User: The target is a DUF1797 family protein from Bacillaceae.

Target sequence: MEFAKIRHLAEELKEVPYIGSDVTHVFKLEDRKLLSLKYSRDLKLFQVTRIEGQIVTDYTQAEQAAAEIQYVLESYSEK

Starting minibinder: GNELELNGFKQELEINVTAPEEEAADLAAWAEERAEEAAALSGAKKVTITLTVTREGNLWKFRYRIKFEN

Predicted structure:
């Protein structure tokens, strides 16, 4: 998946207008869940979770979150 | 791995929404539009979108699975 498309998905999460709702994107390859992405309105941070290992990394910018997601997806796709 | 051709690998995006009843319809519409946009922009030859809806108490859960195939 191209970087620009991942960045766009991240930016759209900031547009969710409802306080009571939660939206999470999960990125998968061959039915394997690799990453999840959410935006915390309270913290104003993108949170990228590497699902294996449950490692969470916070980013202030959509571009940063998208770069990690692209990196991980490309690493698995080359295998 | 010297080829970066994703036609041998099936990528998926899941859009997972959890919404209270009063917000559920709007968030479902938002998520559907995002799923359709992701499909349209993918460049994939075939895109399959599957929706699963469950309810847990006063919360509705929508899961759009978008499978990209080249």
């Amino acid at each position: 998946m191209e970087f620009a498309k991942i960045r766009h998905l991240a930016e759209e999460l900031k547009e969710v207008p409802y306080i009571g709702s939660d939206v999470t994107h999960v990125f998968k390859l061959e039915d394997r869940k690799l990453l999840s992405l959410k935006y915390s309105r309270d913290l104003k941070l993108f949170q990228v979770t590497r699902i294996e290992g449950q490692i969470v990394t916070d980013y202030t910018q959509a571009e940063q979150a998208a770069a990690e997601i692209q990196y991980v997806l490309e690493s698995y796709s080359e295998k | 791995g010297n080829e970066l051709e994703l036609n041998g690998f099936k990528q998926e995006l899941e859009i997972n929404v959890t919404a209270p009843e009063e917000e559920a319809a709007d968030l479902a519409a938002w998520a559907e539009e995002r799923a359709e946009e992701a499909a349209a922009l993918s460049g994939a030859k075939k895109v399959t979108i599957t929706l699963t809806v469950t309810r847990e108490g006063n919360l509705w859960k929508f899961r759009y699975r978008i499978k990209f195939e080249n």

Every structure here, and the effect of every swap, is inferred from computational predictions rather than measured.

Does E23D make the binder bind the target better?

Reply: No, it is predicted to bind worse. E23, in the binder's first helix, rests against target Y18 and G20 and hydrogen-bonds to both the side chain and backbone of target S21. Aspartate keeps only the Y18 contact. It has the same charge but is one carbon shorter, so reach probably matters here. Binder N16 also loses a hydrogen bond to target T24, and binder P20 loses its contact with target G20. The starting sequence remains the working design.

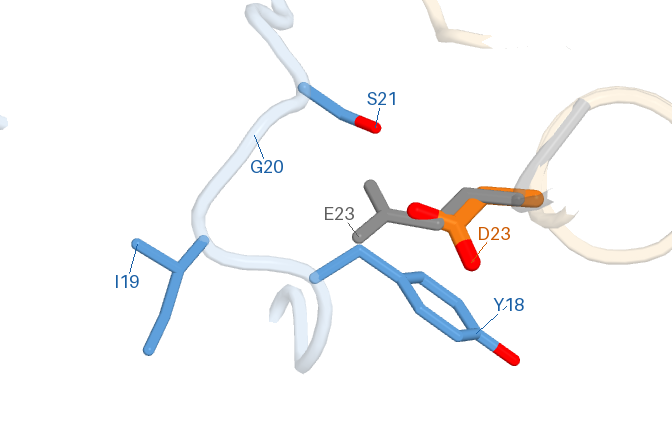
E23D beside target Y18, G20 and S21, with the old side chain gray, the new one orange and target residues blue. The close-ups each come from a single predicted structure, whose polar contacts are dashed; the discussion ignores those that don't recur across predictions.

User: Were the binder to carry L27M, how would it fare against the working design?

Reply: Likely far better. In the same helix, L27 lies against target Y18 and S21. Methionine keeps both and adds target V16 and P17, suggesting that its longer, flexible chain fits this largely nonpolar patch more fully. Elsewhere, binder W30 gains target P17 and binder Q11 meets target M1, while binder V17 loses target V23. This mutant becomes the working design.

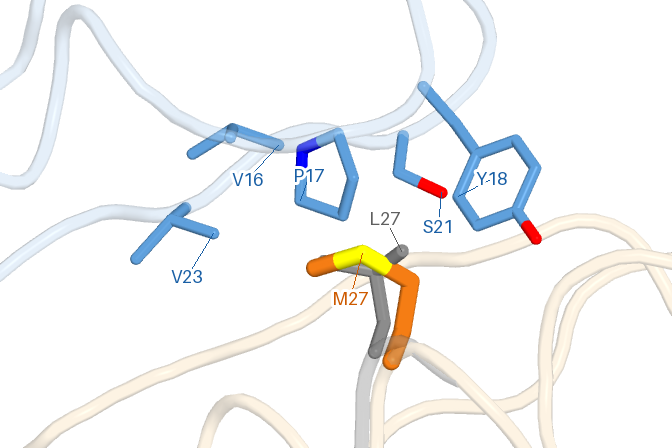
L27M with target V16, P17, Y18, S21 and V23.

User: How would E5K change the interaction?

Reply: It likely wouldn't change it. Binder loop residue E5 sits against target E78, another negative charge. Lysine removes that pairing but finds no lasting partner, so the repulsion seems to cost little. E5 stays.

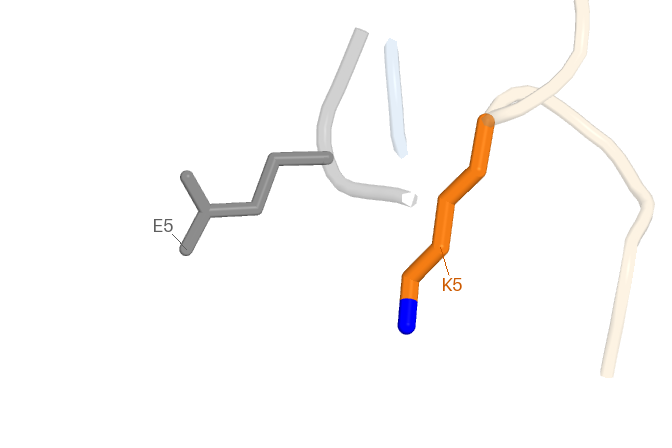
E5K, with the old binder overlaid on the new pose and no target residue near enough to draw.

User: Does the E14Q mutant show higher predicted affinity than the working design?

Reply: No, comparable. E14, on the binder's first strand, pairs backbone to backbone with target V26 and forms a salt bridge with target K28. Glutamine gives up the bridge but keeps the pairing and still leans on K28. A few neighboring contacts shift too, but the charge appears dispensable. The swap is not kept.

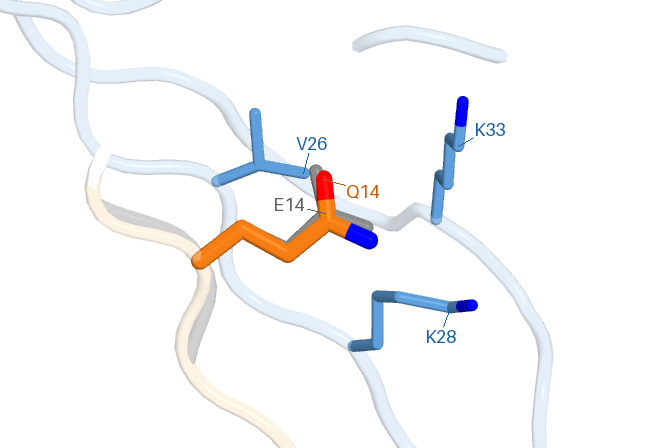
E14Q with target V26, K28 and K33.

User: In the model, does L13Q tighten or loosen the complex?

Reply: It loosens it greatly. L13, also on the binder's first strand, nestles against target L9, H25 and F27. Glutamine only grazes target M1, L9, H25 and V26, and binder N16 loses a hydrogen bond to target T24. A polar amide is probably a poor substitute for leucine among these aliphatic and aromatic side chains. L13 stays.

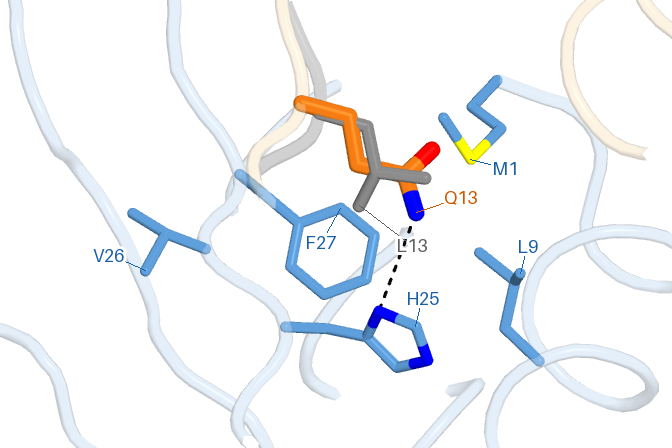
L13Q with target M1, L9, H25, V26 and F27.

User: I'm curious whether M27Y leaves the target bound more firmly.

Reply: No, the prediction is much less firmly. Binder M27 fits against target V16, P17, Y18 and S21, whereas the tyrosine mutant cannot be placed reliably on the target, leaving no new contacts to interpret. The rigid, bulky ring may not fit a space that accepts leucine and favors methionine. M27 stays.

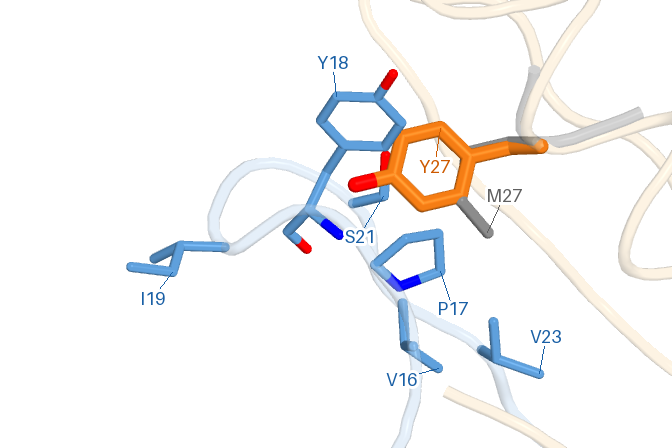
M27Y overlaid on the earlier design's pose, with target V16, P17, Y18, I19, S21 and V23.

User: Does L6I improve binding?

Reply: No, predicted binding stays about the same. Binder loop residue L6 has no persistent contact with the target, and isoleucine merely brushes target S77. Moving the branch point of such a peripheral side chain seems to matter little, and L6 is retained.

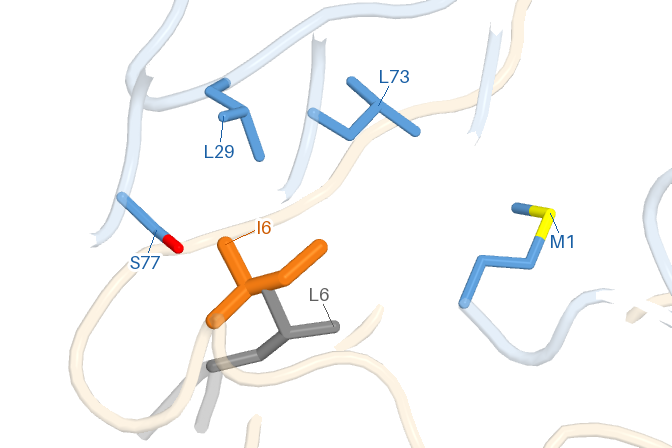
L6I with target M1, L29, L73 and S77.

User: If the binder carried P20V, how would it compare with the working design?

Reply: Likely on par. P20, at the end of the binder's first strand, only skims target G20 and S21, and valine makes no steady contact. Binder E23 also loses its contact with G20 and its hydrogen bond to the S21 backbone, apparently at little cost. The working design keeps proline.

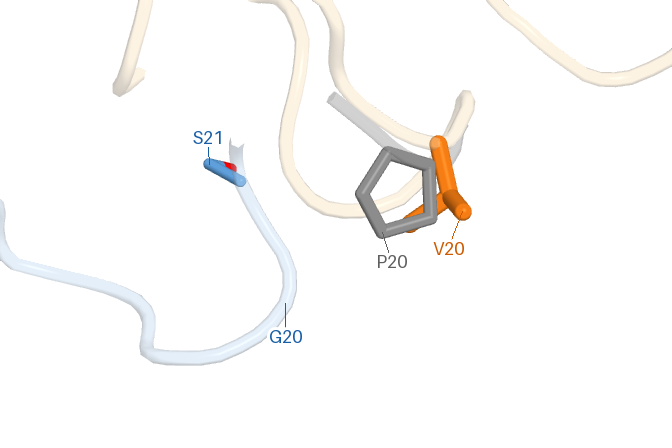
P20V with target G20 and S21.

User: What would E37S do to the interaction?

Reply: It would likely leave it unchanged. E37, in the binder's first helix, touches and hydrogen-bonds to target H8, but also lies near the negative target E12. The smaller serine has only glancing contact with either. Losing a hydrogen bond and relieving a repulsion may roughly cancel. E37 stays.

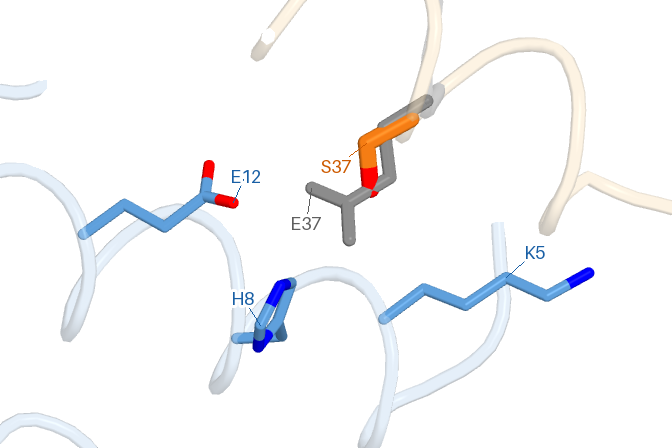
E37S with target K5, H8 and E12.

User: Is the F9K mutant's predicted affinity enhanced over the working design's?

Reply: Yes, enhanced. F9, in the loop before the binder's first strand, rests on target E30. Lysine keeps that contact, adds target S77 and hydrogen-bonds to the backbone of target Y76 and K79, although binder K10 stops packing against E30. The gain plausibly comes from a long side chain whose amino group can donate hydrogen bonds to the target's C-terminal end, which phenylalanine cannot do. F9K joins L27M in the working design.

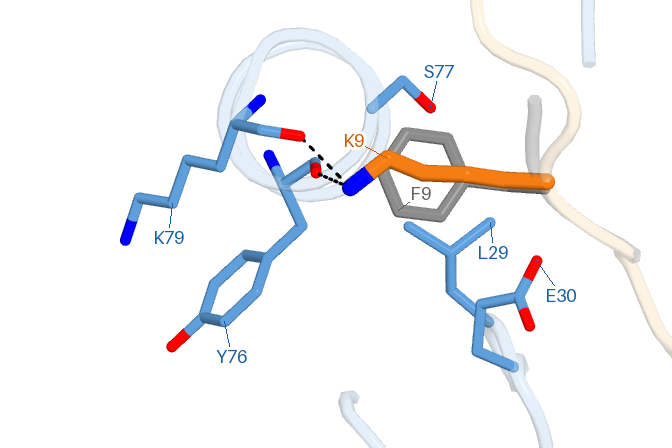
F9K with target L29, E30, Y76, S77 and K79.

User: Does K10R tighten or loosen the modelled complex?

Reply: Neither; it is predicted to hold about as well. Binder loop residue K10 hydrogen-bonds to target E30 through its backbone. Arginine preserves this and adds a salt bridge with target D31. The extra bridge brings no evident benefit, perhaps because water competes for both charges. K10 stays.

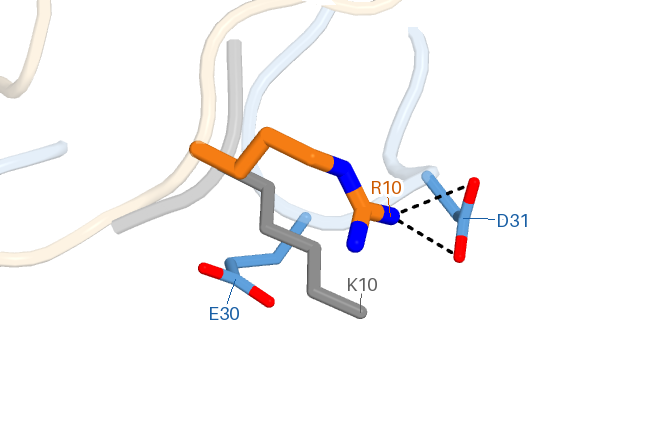
K10R with target E30 and D31.

User: I wonder whether A38T holds the target more firmly than the working design does.

Reply: No, just as firmly in the prediction. A38, in the binder's first helix, has no stable target contact, and the larger threonine only just reaches target L9. That is probably too light a touch to matter, and alanine is retained.

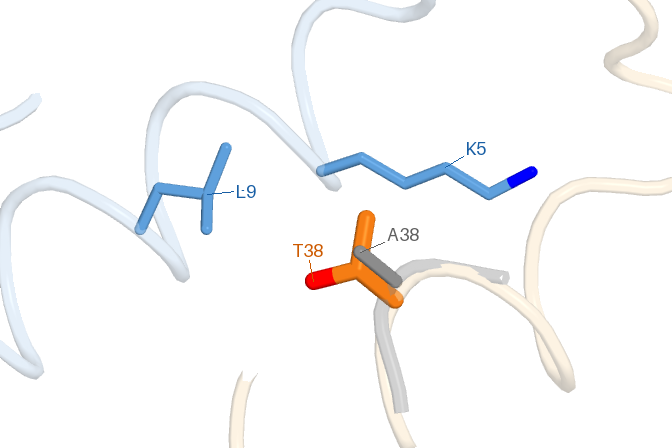
A38T with target K5 and L9.

User: With F9K now in place, does E14Q make the binder bind better?

Reply: No, computed binding again stays about the same. Glutamine keeps the backbone pairing with target V26 and the packing against target V26 and K28, losing only the salt bridge to K28. The same result in both backgrounds supports the idea that this position does not need its charge. E14 stays.

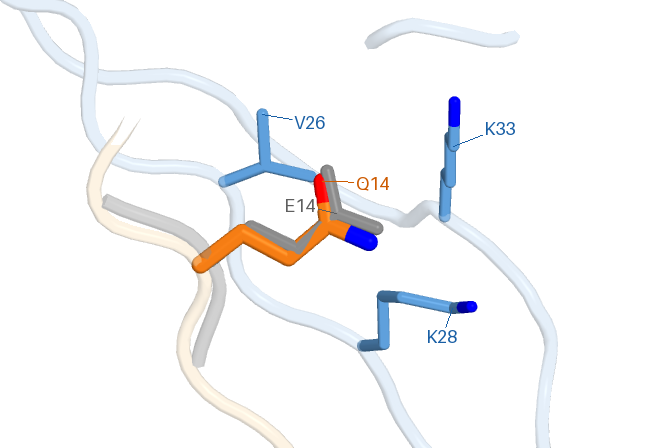
E14Q alongside target V26, K28 and K33.

User: Were the binder to carry E12Y, how would it fare?

Reply: Likely worse than the working design. Binder E12, on the first strand, pairs with the backbone of target K28 and forms a salt bridge with its side chain, despite sitting near the negative target D31. Tyrosine keeps the pairing and lies against target K28 and E30, but the bridge is gone, as is the packing of binder E14 on target V26. This bridge may matter more than the one from position 14, though the ring's bulk could also be responsible. The swap is dropped.

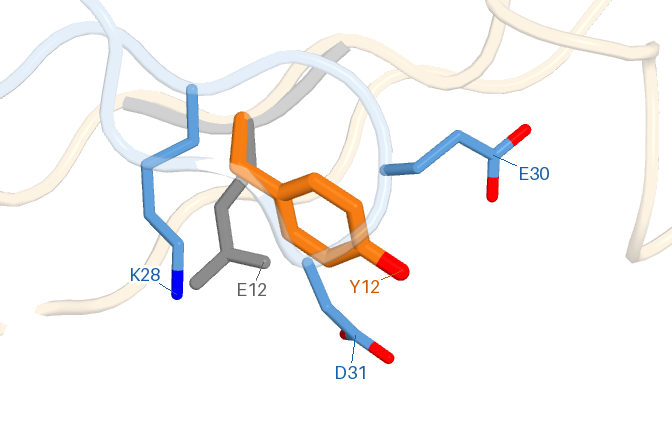
E12Y with target K28, E30 and D31.

User: How would K10Y change the interaction with the target?

Reply: It likely wouldn't change its strength. Tyrosine keeps the backbone pairing with target E30 and trades lysine's other hydrogen bond there for packing on E30 and a hydrogen bond to target D31. Binder V17 regains target V23, while binder K9 loses its hold on target S77 and K79. The gains and losses seem to balance, so K10 remains.

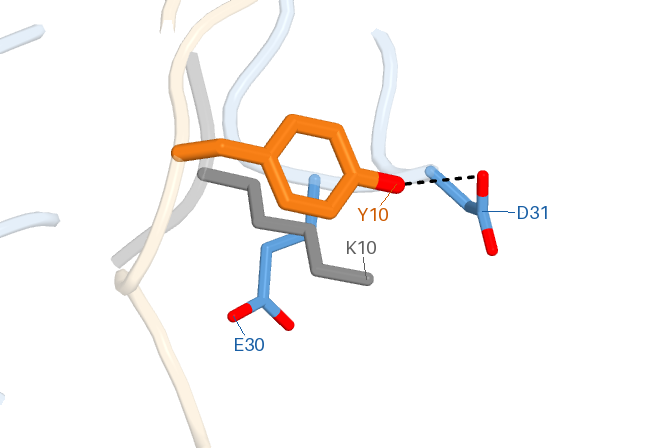
K10Y with target E30 and D31.

User: Does the K67R mutant show enhanced affinity in the model?

Reply: No, comparable. Position 67 is on the binder's third strand, where neither lysine nor arginine makes lasting contact with the target. The swap also conserves the charge, so the interface probably senses little difference. It is not carried forward.

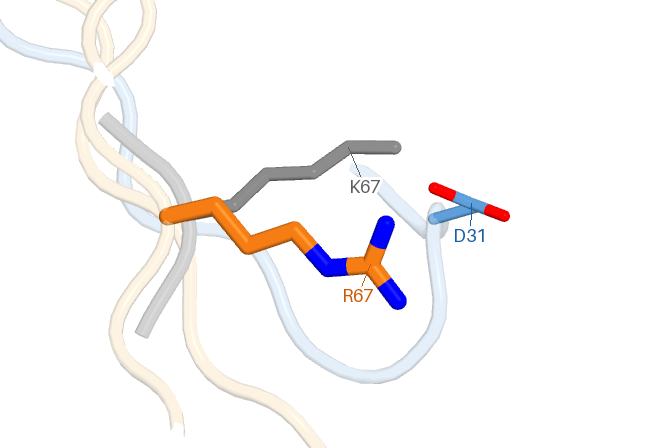
K67R with target D31.

User: Which design is best overall, and what does this target want from a binder?

Reply: The best is L27M+F9K, predicted to bind far better than the starting design, with a confidently modelled interface.

Final sequence: GNELELNGKKQELEINVTAPEEEAADMAAWAEERAEEAAALSGAKKVTITLTVTREGNLWKFRYRIKFEN

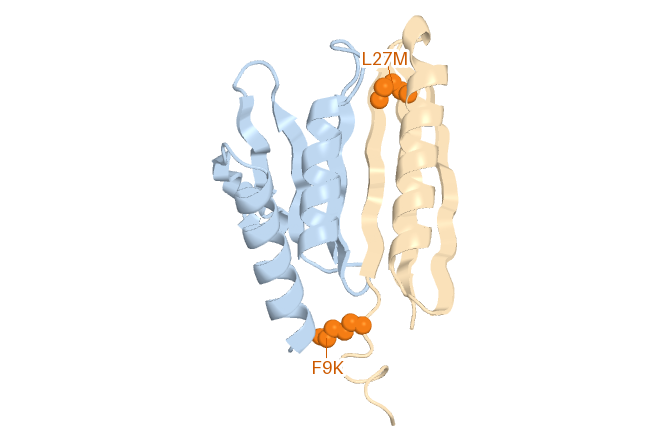
The whole final complex, with the target pale blue, the binder pale orange and the side chains changed by L27M+F9K as orange spheres.

The predictions favor a binder that lays a strand along the target's own, with binder residues 10, 12, 14, 16 and 18 pairing through the backbone with target E30, K28, V26, T24 and D22. On that strand, they favor a hydrophobic leucine at 13, against target L9, H25 and F27, and glutamate over tyrosine at 12, beside target K28. In the preceding loop, they prefer lysine to phenylalanine at 9, where it can hydrogen-bond to the target's C-terminal backbone.

The binder's first helix supplies the other main surface. There the predictions favor a flexible, nonpolar methionine at 27, against target V16, P17 and Y18, and a glutamate at 23 long enough to reach target S21. Binder D26, W30 and R34 also contact the target, though no swap tests them. The swaps at binder positions 5, 6, 10, 14, 20, 37, 38 and 67 make little predicted difference, even when they add a salt bridge or hydrogen bond. The changes to avoid, by these predictions, are a shorter acid at 23, tyrosine at 12 and, above all, polar glutamine at 13 or bulky tyrosine at 27.